# A nanobody against a strand-rich face of CDP-paratose 2-epimerase

The surface this nanobody covers on its target, a bacterial CDP-paratose 2-epimerase, is built mostly from β-strands, with a few loops alongside. It presents a mix of aromatic, aliphatic and charged side chains. All structures and binding effects described here are computed, and none has been measured.

Target sequence: MHEYYNEIVVPEKIQTVFEFFNTPENLQELMPSFMSFKLLTPGKLETKEGAVFDYIVKVFGIPNRWTTYITDYDPPYSFADIQLKGPNSYWHHVHTFKEVDNGTLVSDHIHYILPFGLIGKLGKAVVMGPLINSLFNHRSKVIKDKFGSV

Starting nanobody: EVQVVESGGGLVQPGGSLRLSCAASGFSVPFSDLFVAWYRQAPGNQHERVAIILPYGHTRYRDSVKGRFTISRDNAKNTGYLQMNSLKSEDTAVYYCATITLNEDLGTDKPLYWGQGTQVTVSS

Folding the sequences together gives this model.
Amino acid sequence: MHEYYNEIVVPEKIQTVFEFFNTPENLQELMPSFMSFKLLTPGKLETKEGAVFDYIVKVFGIPNRWTTYITDYDPPYSFADIQLKGPNSYWHHVHTFKEVDNGTLVSDHIHYILPFGLIGKLGKAVVMGPLINSLFNHRSKVIKDKFGSV
Amino acid sequence: EVQVVESGGGLVQPGGSLRLSCAASGFSVPFSDLFVAWYRQAPGNQHERVAIILPYGHTRYRDSVKGRFTISRDNAKNTGYLQMNSLKSEDTAVYYCATITLNEDLGTDKPLYWGQGTQVTVSS
């Protein structure tokens, strides 16, 4: 099992920051150029404990069905999601938000397992690590552009 | 065929304990790849999630049961458990085990796989 952890401070109130991440439609803004997102779940969405979101994620143009289940929901401080269906064998993402002196600390903690098979064992450190780093470097840049830097 | 069967319900006095069991079978994946949740429904109320355990041990509890209930699993026996201690009259409900695989197709409204439920009654 691999882990990824990232944190960033933005000069905005916790409620404003939480609402941006709590809105599934905003995921496309966070995607780097080699990824795209299309939400398949119809209607207005409400994030809450037990909510299910269904979408397509393209990575280098290759479509993957991804179904997310919200395992934890404690606004405005945290929420967590798990992949029910998707390209990984396991993916659990904890989002944490904390008030700090100069804004909001945004933390991401991911536990993941690549699929067994052709590339799972070999591709973990060589392929998935750099992709996850690239995703979150882009995410950090978008967050700073949107909310400002501290 | 997928089956989820709850057991261990009954009548207890306030302050008593019960241990619920959830036997899961018929899935195309190992039980270790399932998540297990316990829901309850009192008459006239909607289902509420009481506890959840993820395949790799992350657990969450409803605030009203935190510290009194413990969710666990035995992957060798394909069984999930809910240990309920310090029971209160407010815990009276039908308790349902729900489970799902990580790699099954789900729509936005697809339910978890549910058992038929087991009655828990807490009364003097």

Residues are numbered sequentially along each chain, without an antibody numbering scheme. Each candidate makes one substitution in the incumbent, the best design so far.

## The CDR3 loop

Problem: L102D puts an acid in place of the nanobody's Leu102. The starting design has no reliable pose, so the leucine's partners are unknown. How would this change the interaction with the target?

Solution: It is predicted to weaken it, and the start remains the incumbent. This candidate cannot be placed reliably either, so no contacts explain the loss.

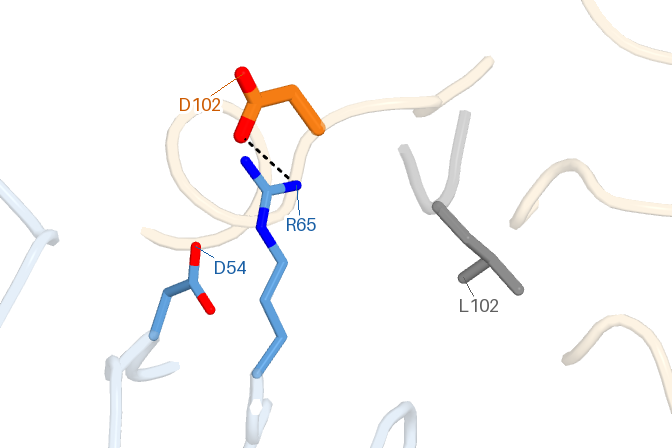
L102D near target Asp54 and Arg65, with the old binder laid onto the new pose, the old side chain gray, the new one orange and target residues blue. The close-ups each come from a single predicted structure, whose polar contacts are dashed; the discussion ignores those that don't recur across predictions.

Problem: N103L swaps the next residue, a polar asparagine whose partners are equally uncertain, for leucine. Is this variant predicted to strengthen or weaken binding?

Solution: It is predicted to weaken it, so Asn103 stays. The amide may matter, but without a settled pose that is a guess.

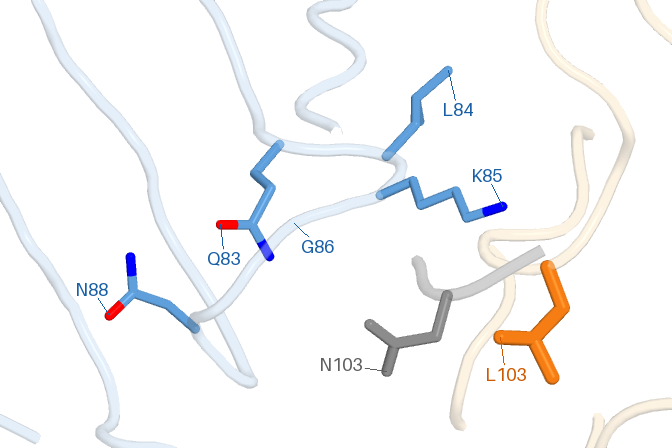
N103L beside target Gln83, Leu84, Lys85 and Asn88.

## The CDR1 loop

Problem: F35L trades the aromatic ring of the nanobody's Phe35, which has no assignable contacts, for a smaller, branched side chain. Is binding impaired?

Solution: Not at all; predicted binding is greatly enhanced, and this candidate becomes the incumbent. The complex now takes a well-defined pose, with Leu35 resting against target Tyr69 and Ile82. Leucine probably fits a hydrophobic space where the rigid ring is too bulky.

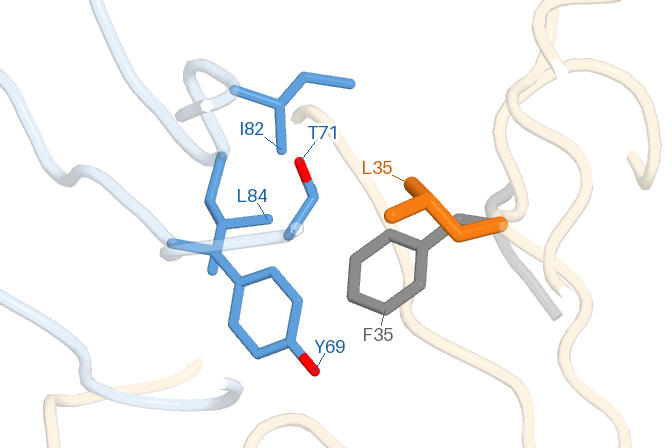
F35L with target Tyr69, Thr71, Ile82 and Leu84.

## CDR2 at target Tyr90 and His92

Problem: Y56M replaces the nanobody's Tyr56, which lies against target Met1, Tyr90 and Ile113, with flexible methionine. How would the interaction change?

Solution: It would weaken sharply, by prediction, so Tyr56 stays. Met56 reaches Met1 and Tyr90 but loses Ile113, suggesting that a thin chain cannot stand in for a broad ring. A new hydrogen bond from nanobody Asn103 to the backbone of target Ser89 does not compensate.

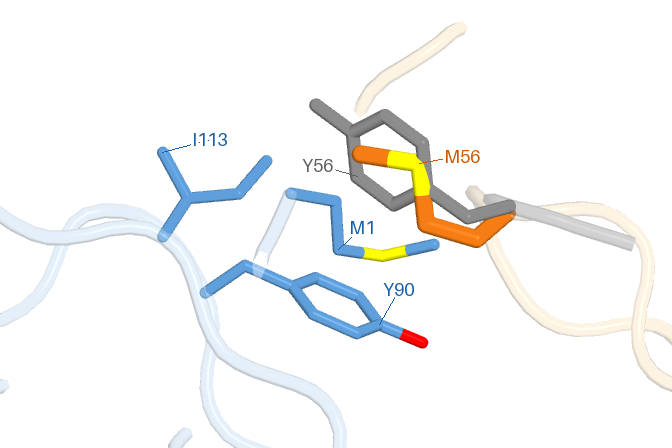
Y56M among target Met1, Tyr90 and Ile113.

Problem: Y56L offers the tyrosine's same partners a branched side chain. Is this variant expected to strengthen or weaken binding?

Solution: It is expected to weaken it, though less than methionine does, and the incumbent holds. Leu56 keeps target Tyr90 and Ile113 but gives up Met1. Each replacement seems to cover only part of the patch that tyrosine spans.

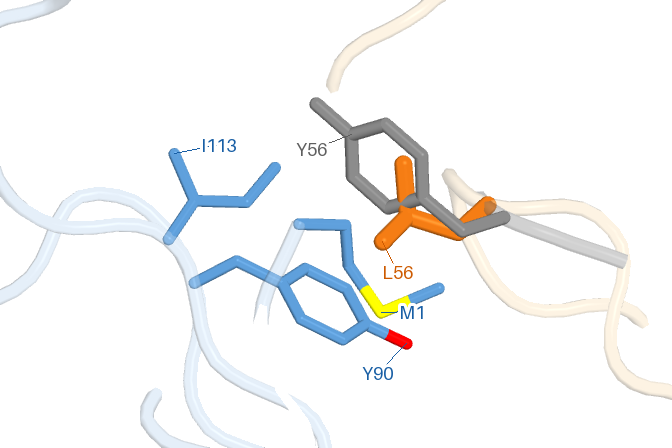
Y56L with target Met1, Tyr90 and Ile113.

Problem: L54F enlarges the nanobody's Leu54, which leans on target His92. Is binding impaired?

Solution: Yes, predicted binding is badly impaired, and Leu54 is retained. The pose becomes uncertain. Phenylalanine can stack with histidine in principle, but there may be too little room for it here.

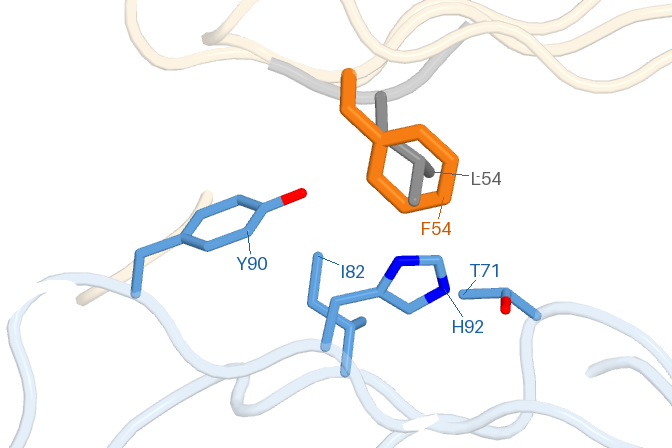
L54F near target Thr71, Ile82, Tyr90 and His92.

Problem: H58E turns the nanobody's His58, which also touches target His92, into glutamate. What would that do to the interaction?

Solution: It is predicted to weaken it greatly, so His58 stays. No dependable pose remains. Losing contact between the rings and bringing a charge into the interface could both contribute.

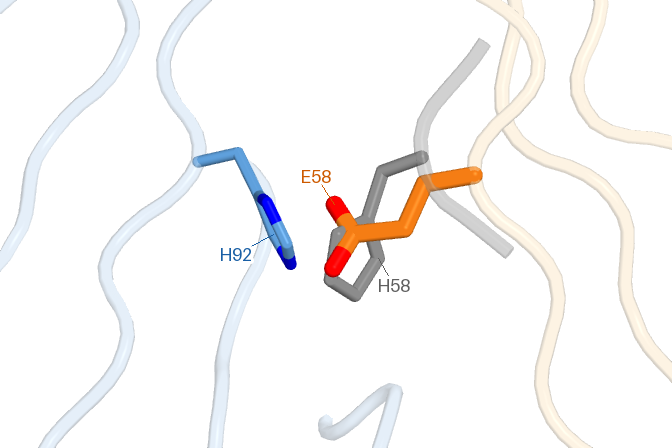
H58E next to target His92.

## CDR3 along target Leu84

Problem: N103Y places a large ring at the nanobody's Asn103, whose backbone hydrogen-bonds to that of target Leu84 in the incumbent. Is the variant predicted to strengthen or weaken binding?

Solution: It is predicted to weaken it severely and is dropped. The nanobody no longer settles into a clear position. Tyrosine and leucine both fare worse than asparagine, perhaps because the small polar residue supports the loop shape that backbone pairing requires.

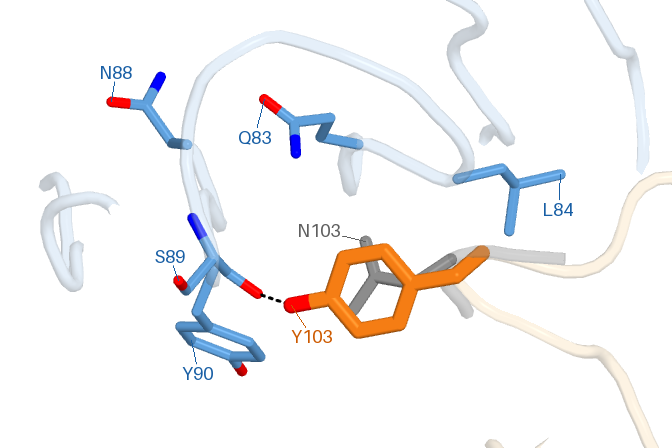
N103Y with target Gln83, Leu84, Asn88, Ser89 and Tyr90.

Problem: I100L moves the branch point of the nanobody's Ile100, which contacts target Tyr69 and Leu84. Does binding suffer?

Solution: No, predicted binding is preserved, but without a clear gain the incumbent stands. Leu100 touches the same partners, as suits an isomer of similar size and greasiness. The bond from nanobody Asn103 to target Ser89 also reappears.

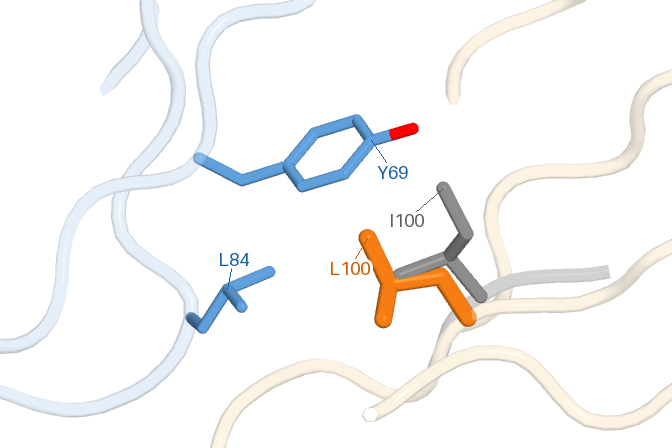
I100L beside target Tyr69 and Leu84.

## CDR2 from target Tyr90 to Asp72

Problem: P55E exchanges the nanobody's Pro55, which sits against target Tyr90, for a flexible acid. How would this alter the interaction?

Solution: The modelled interaction would be far weaker, so Pro55 stays. The candidate lacks a trustworthy pose. Proline both restrains a loop and offers aromatic rings a nonpolar surface, and glutamate probably supplies neither benefit.

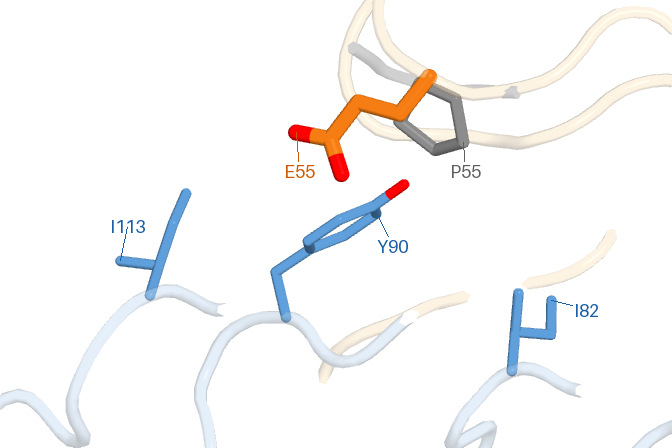
P55E near target Ile82, Tyr90 and Ile113.

Problem: R60T shortens the nanobody's Arg60, which presses against target Asp72 and forms a salt bridge with it. Is this variant predicted to strengthen or weaken binding?

Solution: It is predicted to strengthen it, and R60T joins F35L in the incumbent. Thr60 still touches Asp72, now with a hydrogen bond. A short side chain may cost less to immobilize than arginine. Nanobody Asn103 also gains its bond to the backbone of target Ser89, though earlier candidates form that bond without improving.

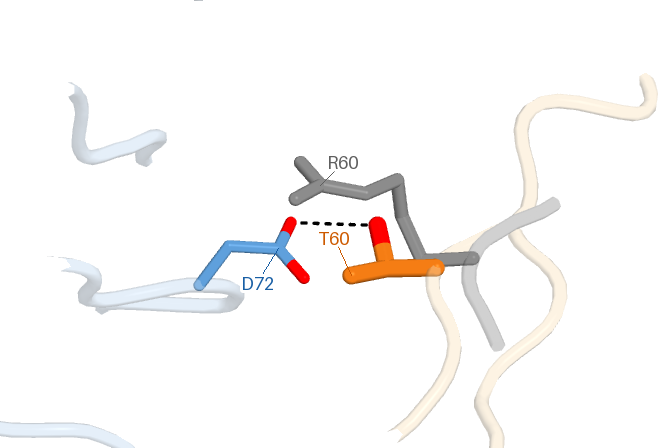
R60T beside target Asp72.

Problem: Y56V puts a small valine where the nanobody's tyrosine spans target Met1, Tyr90 and Ile113. Is binding impaired?

Solution: Yes, the prediction is a heavy loss, and the incumbent is unchanged. No reliable pose emerges. Valine is probably too short to bridge the patch, consistent with the partial coverage by methionine and leucine.

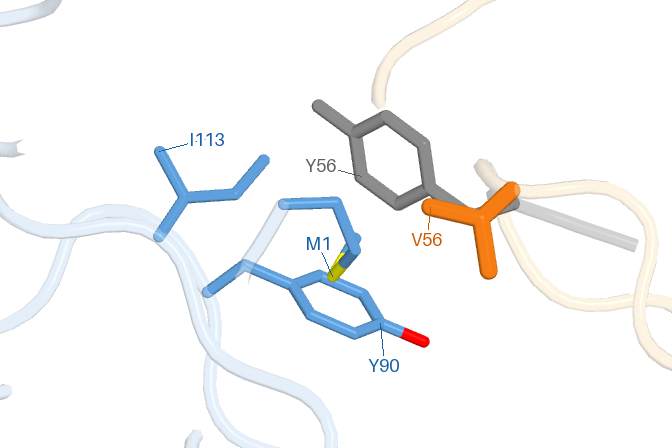
Y56V among target Met1, Tyr90 and Ile113.

## Around target Tyr69 and Tyr90

Problem: I100W installs tryptophan at the nanobody's Ile100, which in the current incumbent contacts only target Tyr69. How would the interaction respond?

Solution: It is predicted to weaken markedly, so Ile100 stays. Trp100 touches target Tyr69 and Leu84, and nanobody Leu54 picks up target Ile82, so the contacts alone do not explain the loss. Since leucine is tolerated here, the extra bulk may strain the fit.

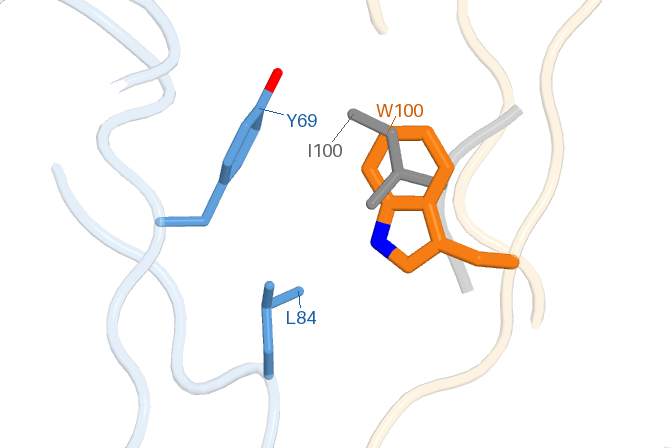
I100W with target Tyr69 and Leu84.

Problem: Y56R brings a long, positively charged side chain to the tyrosine's place against target Met1, Tyr90 and Ile113. Is binding predicted to strengthen or weaken?

Solution: It is predicted to weaken greatly, and the nanobody keeps Tyr56. The variant's placement is uncertain. Arginine has reach, but its charge probably suits this largely nonpolar patch poorly.

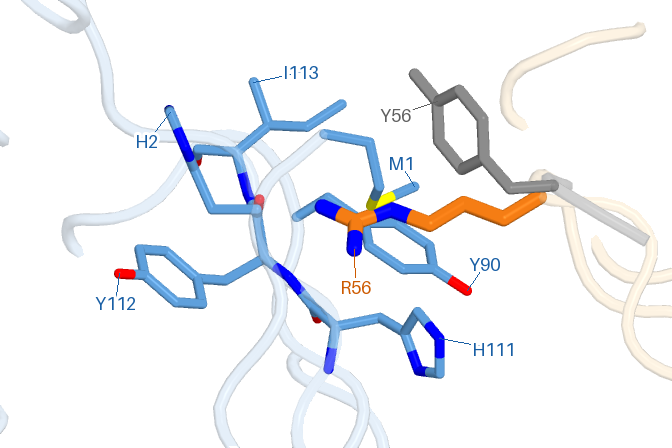
Y56R laid onto the earlier design's pose, near target Met1, His2, Tyr90, His111, Tyr112 and Ile113.

Problem: T101P puts proline into CDR3 at Thr101, which only grazes target Leu84. Is binding impaired?

Solution: No, predicted binding is enhanced, and T101P is carried forward. Pro101 itself still just brushes Leu84, but nanobody Pro111 gains contact with target Val52. The benefit is plausibly indirect, with a stiffer loop presenting its other residues better.

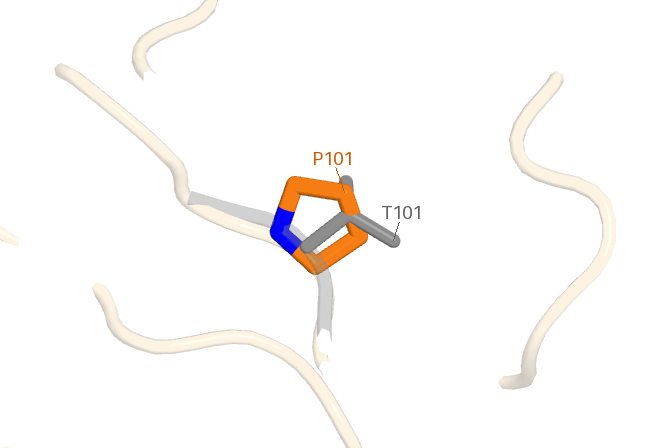
T101P, with no target residue close enough to be drawn.

## The whole interface

The best design overall is F35L+R60T+T101P. It has a confidently modelled interface and is predicted to bind far better than the start.

Final nanobody: EVQVVESGGGLVQPGGSLRLSCAASGFSVPFSDLLVAWYRQAPGNQHERVAIILPYGHTTYRDSVKGRFTISRDNAKNTGYLQMNSLKSEDTAVYYCATIPLNEDLGTDKPLYWGQGTQVTVSS

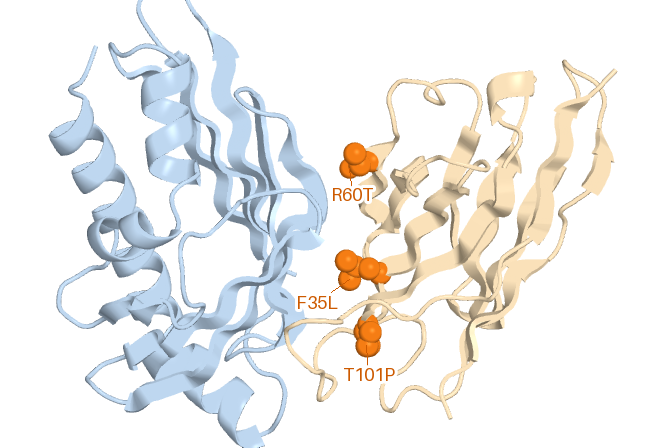
The final complex, with the target pale blue, the nanobody pale orange and the side chains of F35L+R60T+T101P as orange spheres.

The predictions favor moderately sized hydrophobic side chains over target Tyr69, Ile82 and Leu84. The nanobody covers this area with Leu35, Ile100, Leu102, Pro111 and Leu112, and leucine serves about equally well at 100. In CDR2, they favor Pro55 against target Tyr90, a broad tyrosine at 56 spanning target Met1, Tyr90 and Ile113, and Leu54 and His58 against target His92.

Polar contacts complete the interface. The favored choices are a short hydrogen-bonding threonine at 60, facing target Asp72, and asparagine at 103, bonding to the target backbone at Leu84 and Ser89. Proline at 101 probably steadies that loop. Framework Arg49 forms modelled salt bridges with target Glu49 and Asp72, as does nanobody Asp105 with target Lys85, although no candidate tests either position.

The predictions argue against large rings at nanobody positions 35, 54 and 100, acids at 55, 58 and 102, leucine or tyrosine at 103, and aliphatic or positively charged replacements at 56. On this surface, they reward a matching shape more than added bulk.